Engineer: The target is a DUF7079 domain-containing protein from Pseudomonadaceae, and the site is a mostly helical surface with several acidic residues and some adjoining loops. The binder is an antibody Fv.

The target sequence, possibly one domain of the protein: MNDPARESVWLALSELWLDTELDEGGRAAIAGILSISGFSVDELDAIYRLEVAPVVWSNTWVTAGVWDGFDPDWLFEACRRNQQRRHSLWHRGRCRLLRRAMTAAVEKDWRKIRAQL

The starting design: VH: QVQLVQSGAEVKKPGASVKVSCKAFGYTFTYSAIHWVRQAPGQGLEWVGWIDGRSGGTRYAQKFQGRVTMTRDTSISTAYMELSRLRSDDTAVYYCARHNLTTGRLALDYWGQGTMVTVSS VL: DIQMTQSPSSVSASVGDRVTIACQASQSVYSELNWYQQRPGKAPQLLIYKASTLHSGVPSRFSGSGSGTDFTLTINSLQPEDFATYYCQQAYLPPYTFGGGTKLEIK

Predicted complex (target, then binder):
């Protein structure tokens, strides 16, 4: 899969961490984008855990978080750095150690989206 | 300011193909999907399909599967819809419409002016 | 595919009237319902998304309500520019189908 498809996935997944409530309709919109990405569910889960969550996770822990969308240029640069190191034992270990902090607030929504794929 | 400008009207014979273009202005093309919606004369709106402006991924309504191809050229911020094996009941105005992917909502907030495609013997 | 049924197919009304347009889905679309206005000879324009949220720049005389399968567009104090055809669209599952439209005509 080339970088443009992955960038669309990065944008869609980042929506999970916005400072707005996600309902069934919002989850379906994200699933719609992911379904045409060409990535398997397992690869989408890896991108979620290793590439996107480490960039945006703090948004669910701050009072005045992003609610209207992350800046795509910033998001892509940061996610690309994580993509480049996704096989690094250090990066994988950090994501594993901090998984709850990074994903706990959004994991329920992600599981529901994943079930639609 | 956001604008979608479509190619001009087309007259085609049955069995031919048509390719309609939709050029985007005033926003970053790769942050949006483009939906194609058609309207036969005196009739309602019919969803044809969509293309992700960044990935190029597509989904078509089953009715058009096998006859429609949607593409885009990100260097000129342009989406295309090609419909093949045209029939008289493909006569319609074809609209492109923007779906902003960064908002998490599926709504068509800007529409092109429409392209009339007439299929006649 | 999710079928969208609008009623009435047309309505005659006068300036200042209150008009209500209904849209029904063949299965639940939750709150994923958009409304569009199409003036004669023009492209459609977004009015309301997510059942009840007004798009930027849309006058407050427009409102939307409903969830699940039954939705309503209401226009309070009808204005001359409101004479158009109105379409609902479900935005839940592809194909993202439209209702058949409701033509609003001046009496």
């Amino acid at each position: 899969m080339n970088d443009p498809a992955r960038e669309s996935v990065w944008l869609a997944l980042s929506e999970l961490w916005l400072d707005t409530e996600l309902d069934e309709g919002g989850r379906a919109a994200i699933a719609g984008i992911l379904s045409i990405s060409g990535f398997s569910v397992d690869e989408l889960d890896a991108i979620y855990r290793l590439e996107v969550a480490p960039v945006v996770w703090s948004n669910t822990w701050v009072t005045a978080g992003v609610w209207d969308g992350f800046d795509p240029d910033w998001l892509f640069e940061a996610c690309r750095r994580n993509q480049q190191r996704r096989h690094s034992l250090w990066h994988r270990g950090r994501c594993r150690l901090l998984r709850r902090a990074m994903t706990a607030a959004v994991e329920k929504d992600w599981r529901k989206i994943r079930a639609q794929l | 300011q956001v604008q979608l400008v479509q190619s001009g009207a087309e007259v085609k014979k049955p069995g031919a193909s048509v390719k309609v273009s939709c050029k985007a202005f005033g926003y970053t093309f790769t942050y949006s999907a483009i939906h194609w919606v058609r309207q036969a004369p005196g009739q309602g709106l019919e969803w044809v399909g969509w293309i992700d402006g960044r990935s190029g991924g597509t989904r078509y309504a089953q009715k058009f599967q096998g006859r429609v191809t949607m593409t885009r050229d990100t260097s000129i911020s342009t989406a295309y819809m090609e419909l093949s094996r045209l029939r008289s009941d493909d006569t319609a105005v074809y609209y492109c419409a923007r779906h902003n992917l960064t908002t998490g909502r599926l709504a068509l907030d800007y529409w092109g002016q429409g392209t009339m495609v007439t299929v006649s013997s | 595919d999710i079928q969208m049924t609008q009623s009435p197919s047309s309505v005659s009304a006068s300036v200042g009237d209150r008009v209500t347009i209904a849209c029904q889905a063949s299965q639940s679309v939750y709150s994923e319902l958009n409304w569009y206005q199409q003036r004669p000879g023009k492209a459609p324009q977004l009015l309301i998304y997510k059942a009840s949220t007004l798009h930027s720049g849309v006058p407050s005389r427009f409102s939307g309500s409903g969830s699940g399968t039954d939705f309503t567009l209401t226009i309070n104090s009808l204005q001359p520019e409101d004479f158009a055809t109105y379409y609902c669209q479900q935005a839940y599952l592809p194909p993202y189908t439209f209702g058949g439209g409701t033509k609003l005509e001046i009496k």

Analyst: The structures and every change in binding come from prediction, not measurement. H: and L: mark the binder's heavy and light chains, numbered sequentially, and target residues have no prefix.

At the start, CDR-H2 supplies much of the interface. H:W50 rests against G32, I33 and I36, H:D52 hydrogen-bonds to S8, and H:R54 forms a salt bridge with E7. The light chain sits by D23, E24, G25 and A28.

Engineer: How does the first trial, H:R54W/H:S55E/H:G104H, fare?

Analyst: It ranks far worse. With no reliable binding arrangement predicted, its contacts are unknown. The swaps remove the arginine paired with E7, put an acid where H:S55 meets A5, and enlarge a glycine near E15 and A29. Any of these could contribute.

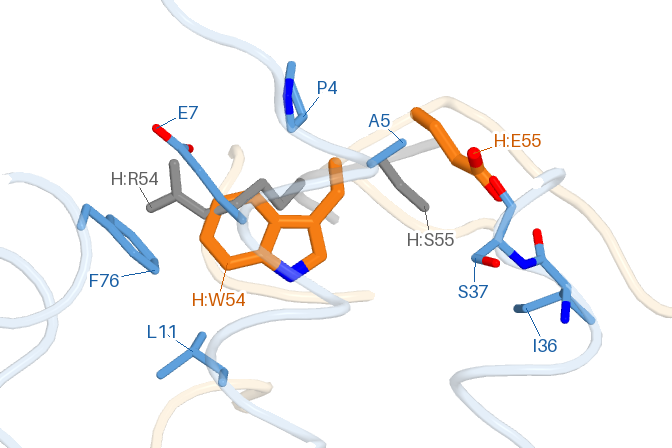
H:R54W/H:S55E near P4, A5, E7 and F76, with old side chains gray, new ones orange and target residues blue. Each close-up shows one of several predicted models, with close polar atoms joined by dashes; a bond that most other predictions lack is treated as absent in the text.

Engineer: What about H:T102R, in CDR-H3?

Analyst: That ranks far better and becomes the current lead. Threonine only grazes L11, E15, D68, G69 and P72, whereas arginine hydrogen-bonds to the backbone of F70. Its reach and positive charge probably suit this acidic neighborhood, outweighing the loss of the hydrogen bond between H:Y31 and D73.

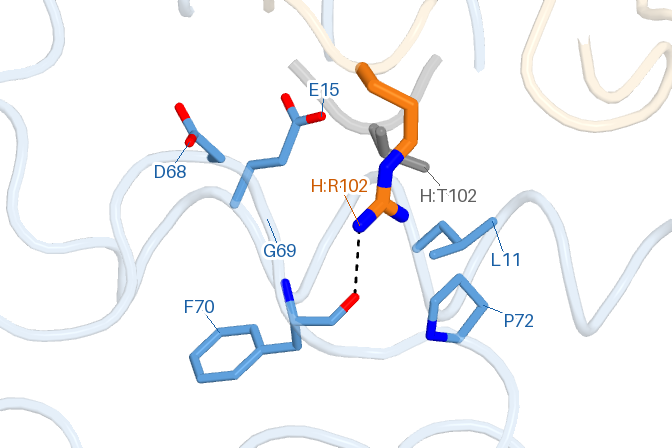
H:T102R among L11, E15, D68, G69, F70 and P72.

Engineer: And H:R54F?

Analyst: It ranks worse than the current lead. Arginine lies against P4, E7 and F76, while phenylalanine meets P4 and A5 and cannot form the salt bridge. The binder shifts, gaining contacts with P4 and I36 but separating H:Y31 from P72 and H:W50 from I33, and breaking the H:D52 bond to S8. The arginine may help position the whole interface.

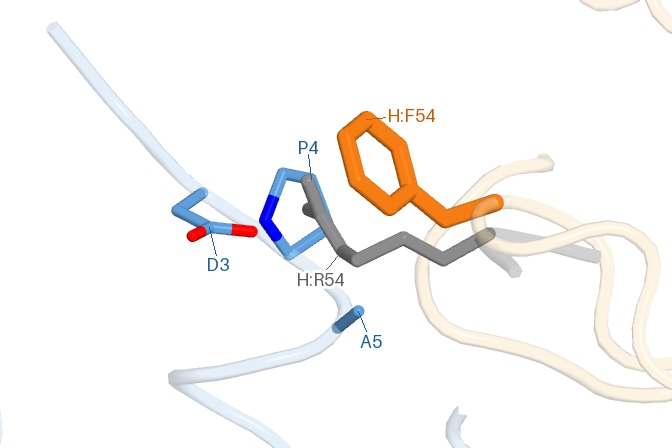
H:R54F beside D3, P4 and A5, with the old binder laid onto the new pose.

Engineer: What comes of H:T103G/L:E32V/L:H55Q?

Analyst: This trial ranks better, and all three swaps carry forward. In CDR-L1, valine removes a negative charge near D23, keeps the contact with G25 and adds E24. In CDR-H3, the backbone of H:G103 hydrogen-bonds to E15, where threonine has no steady contact, and H:G104 gains a backbone-to-backbone bond with G26. Neither residue at L:55 engages the target steadily. Reduced repulsion and a closer loop fit are both plausible, but cannot be separated.

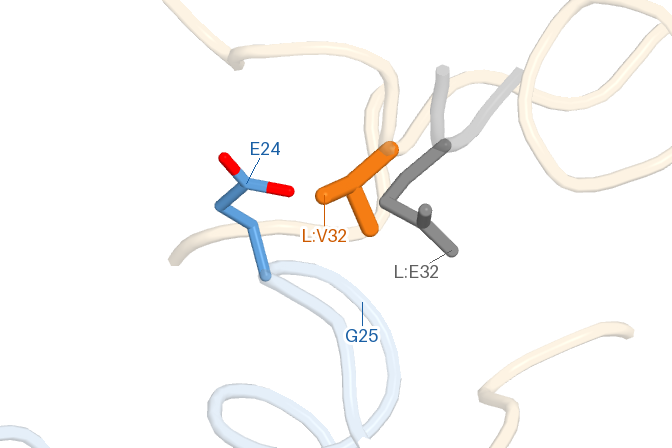
L:E32V next to E24 and G25.

Engineer: How about H:R54F/L:T53S/L:Y92F?

Analyst: The variant ranks far worse, and its placement is uncertain. It gives up the charge that pairs with E7 and the hydroxyl of L:Y92, which lies against A28; L:T53 has no lasting contact to lose. H:R54F is a suspect, having already hurt alone, though the others may add to the damage.

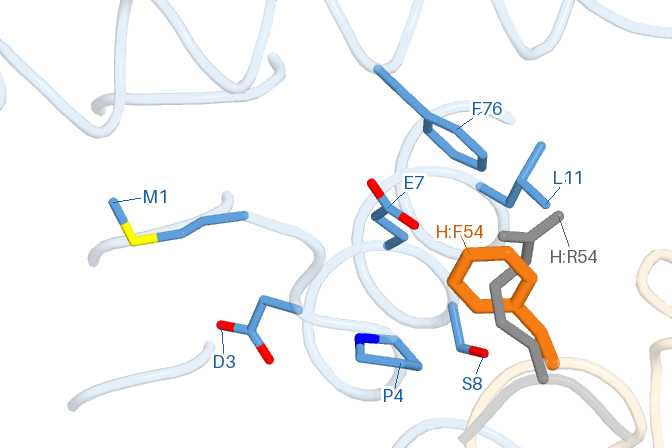
H:R54F with P4, E7, S8, L11 and F76.

Engineer: Where does H:W50H/H:L101I/L:Y92H land?

Analyst: Far worse than the current lead, with no trustworthy model of the complex. Histidines replace larger rings that cover G32, I33, I36 and A28, while isoleucine changes the branching of another side chain touching I33. Poorer nonpolar packing along this helical stretch is a reasonable guess.

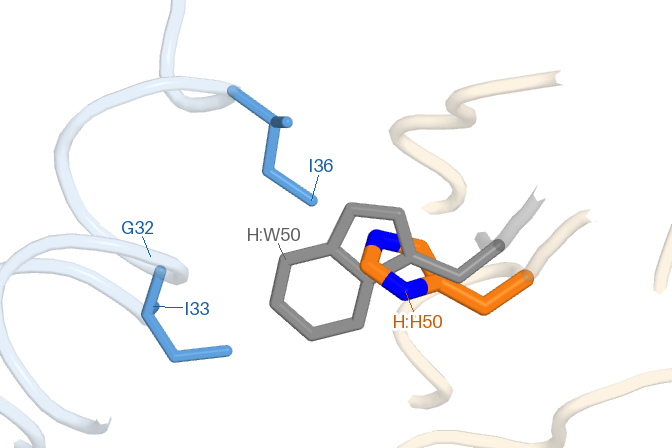
H:W50H alongside G32, I33 and I36.

Engineer: What does H:R54N/H:R102L do?

Analyst: The pair ranks worse. Asparagine still touches P4 and hydrogen-bonds to E7, but loses the salt bridge and F76. Leucine finds L11 while giving up arginine's contact with G69 and its bond to F70. The H:G104 bond to G26 also goes. Shorter, neutral side chains seem less suited to these acidic surroundings, though each swap's share is unknown.

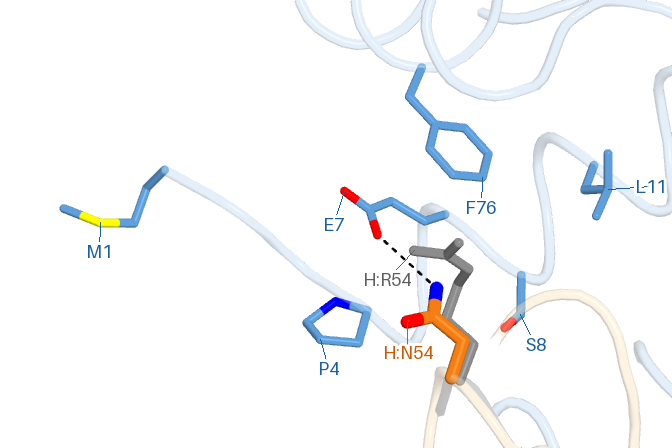
H:R54N near P4, E7 and F76.

Engineer: And the trial with H:D52F/H:G104F/L:K50H?

Analyst: It ranks far worse, leaving no dependable structure to inspect. Phenylalanine cannot reproduce the H:D52 hydrogen bond to S8, and mostly neutral histidine is unlikely to keep the L:K50 salt bridge with D23. A ring at H:104 could also crowd the backbone's approach to G26.

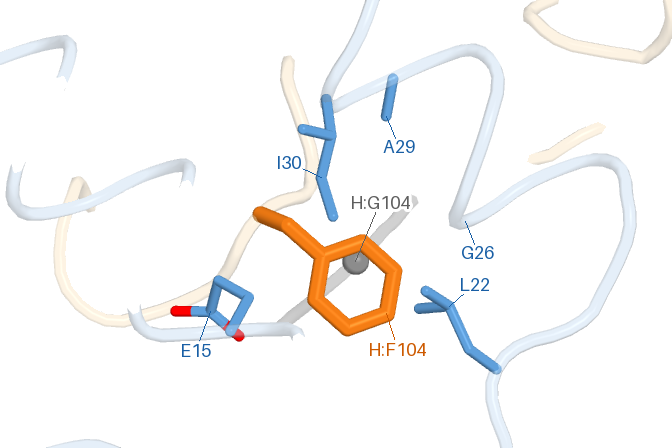
H:G104F among E15, L22, G26, A29 and I30.

Engineer: How does H:R54F/H:G57S/L:V32N compare?

Analyst: Far worse again, and the prediction cannot place the binder with confidence. Besides removing the partner of E7, it adds a side chain where glycine skims I36 and turns the valine against E24 and G25 polar. The individual effects are unresolved.

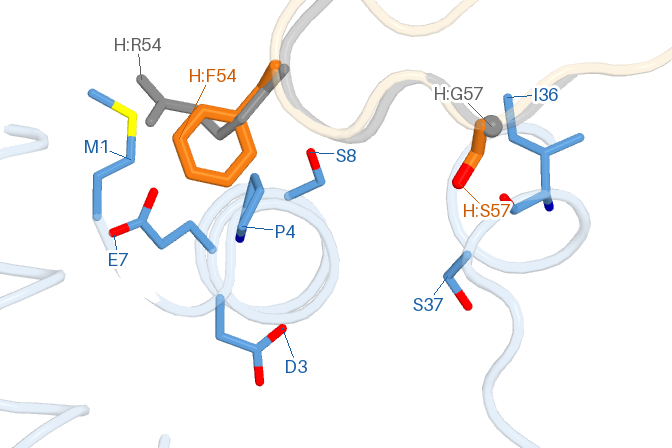
H:R54F/H:G57S near P4, E7, I36 and S37, with the variant laid onto the earlier design's pose.

Engineer: What happens with H:R54K?

Analyst: It ranks worse. Lysine keeps the E7 salt bridge, still meets P4 and F76, and adds S8, while H:R102 loses touch with G69. Those contacts hardly explain the drop. Positive charge alone appears insufficient, so arginine's flat, hydrogen-bonding tip may matter.

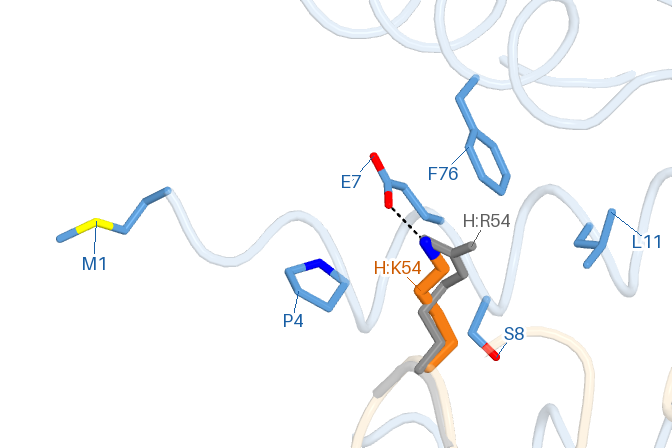
H:R54K beside P4, E7, S8 and F76.

Engineer: What about H:Y31L/L:K50E?

Analyst: This pair ranks better and joins the current lead. In CDR-H1, leucine keeps tyrosine's contact with P72 and adds L11. In CDR-L2, glutamate replaces the D23 salt bridge with a like-charge pairing. The H:R102 contact with G69 and the H:G104 bond to G26 also disappear. Better hydrophobic packing may outweigh these losses, but neither swap is tested alone.

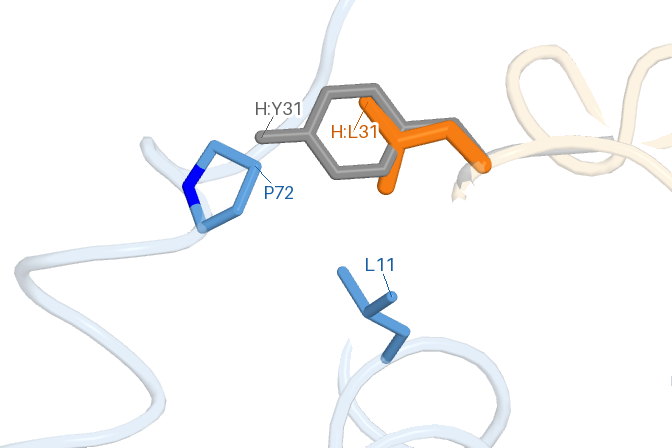
H:Y31L with L11 and P72.

Engineer: And H:T58R/L:Y30L?

Analyst: It ranks about the same, so neither swap is kept. Arginine only brushes I36, as threonine does, and leucine takes tyrosine's place against E24. Elsewhere, H:R102 regains G69, H:L106 meets A29 and the L:S31 backbone bonds to E24, while L:Y92 loses A28. The rearrangement brings no clear benefit.

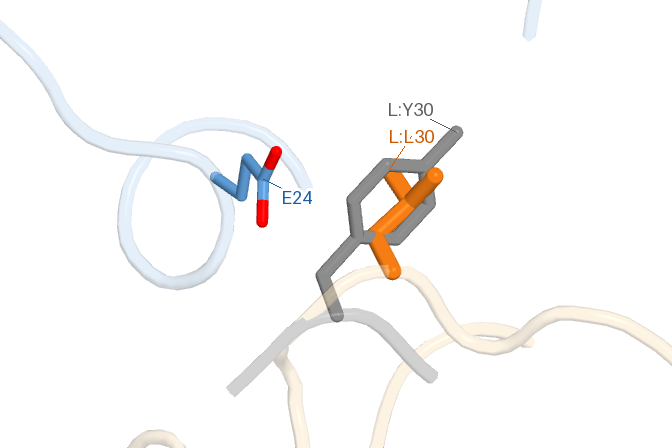
L:Y30L next to E24.

Engineer: How does H:G57Y/L:Y92F fare?

Analyst: This trial ranks far worse. Where glycine scarcely reaches I36, tyrosine lies against A5, I36 and S37. Phenylalanine retains A28, H:R59 gains I36 and H:R102 regains G69. The contacts do not explain the result; the loop may need glycine's flexibility, or the L:Y92 hydroxyl may matter.

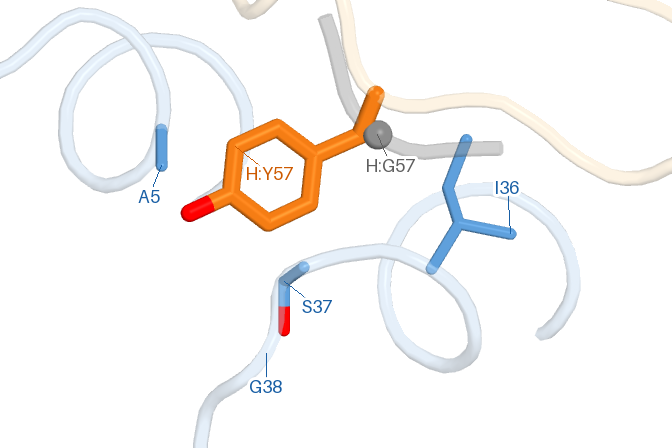
H:G57Y by A5, I36, S37 and G38.

Engineer: What comes of H:D52L/H:R54L/H:R105E?

Analyst: It ranks far worse, without a reliable bound structure. Leucines can supply neither the hydrogen bond to S8 nor the salt bridge to E7. H:R105 only grazes A29, but reversing its charge may be unfavorable near so acidic a site.

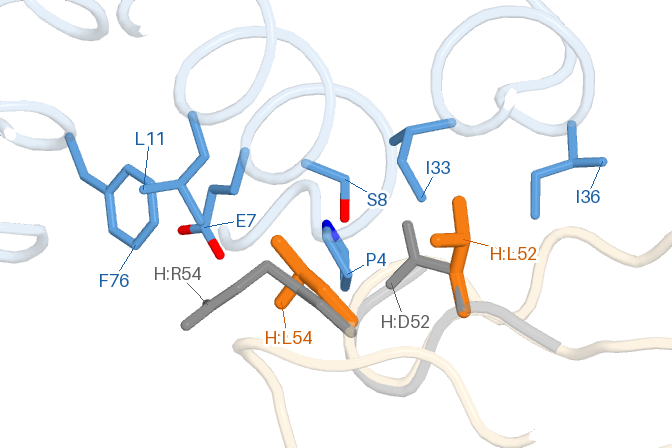
H:D52L/H:R54L near P4, E7, S8, I36 and F76, with the variant laid onto the earlier design's pose.

Engineer: Which design is best overall?

Analyst: The one carrying H:Y31L/H:T102R/H:T103G/L:E32V/L:K50E/L:H55Q. It ranks far better than the start and has a confidently predicted interface, in which H:R102 forms a salt bridge with E15 and hydrogen-bonds to the backbones of D68 and F70.

Its sequence: VH: QVQLVQSGAEVKKPGASVKVSCKAFGYTFTLSAIHWVRQAPGQGLEWVGWIDGRSGGTRYAQKFQGRVTMTRDTSISTAYMELSRLRSDDTAVYYCARHNLRGGRLALDYWGQGTMVTVSS VL: DIQMTQSPSSVSASVGDRVTIACQASQSVYSVLNWYQQRPGKAPQLLIYEASTLQSGVPSRFSGSGSGTDFTLTINSLQPEDFATYYCQQAYLPPYTFGGGTKLEIK

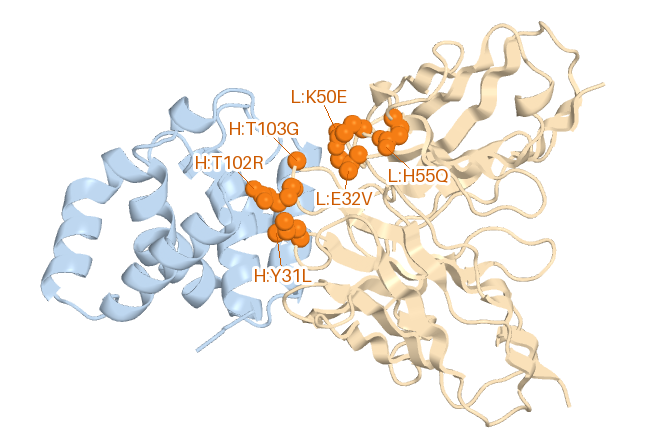
The whole final complex, with the target pale blue, the binder pale orange and side chains that differ from the start as orange spheres.

Engineer: So what does this target want from a binder?

Analyst: The predictions most clearly favor arginine at H:54, facing E7, and at H:102, reaching E15 and the loop around F70. Single swaps support both. With less direct support, they favor hydrophobic packing by H:W50 and H:L101 around I33, H:L31 against L11 and P72, and L:Y92 against A28, plus a hydrogen-bonding H:D52 at S8. The best design also has a small, uncharged side chain at L:32 and glycines at H:57, H:103 and H:104.

They argue against replacing H:R54, even with lysine, and, from combined swaps only, against adding bulk at H:57 or H:104 or shrinking the aromatics at H:50 and L:92. Extra contacts alone do not ensure stronger predicted binding.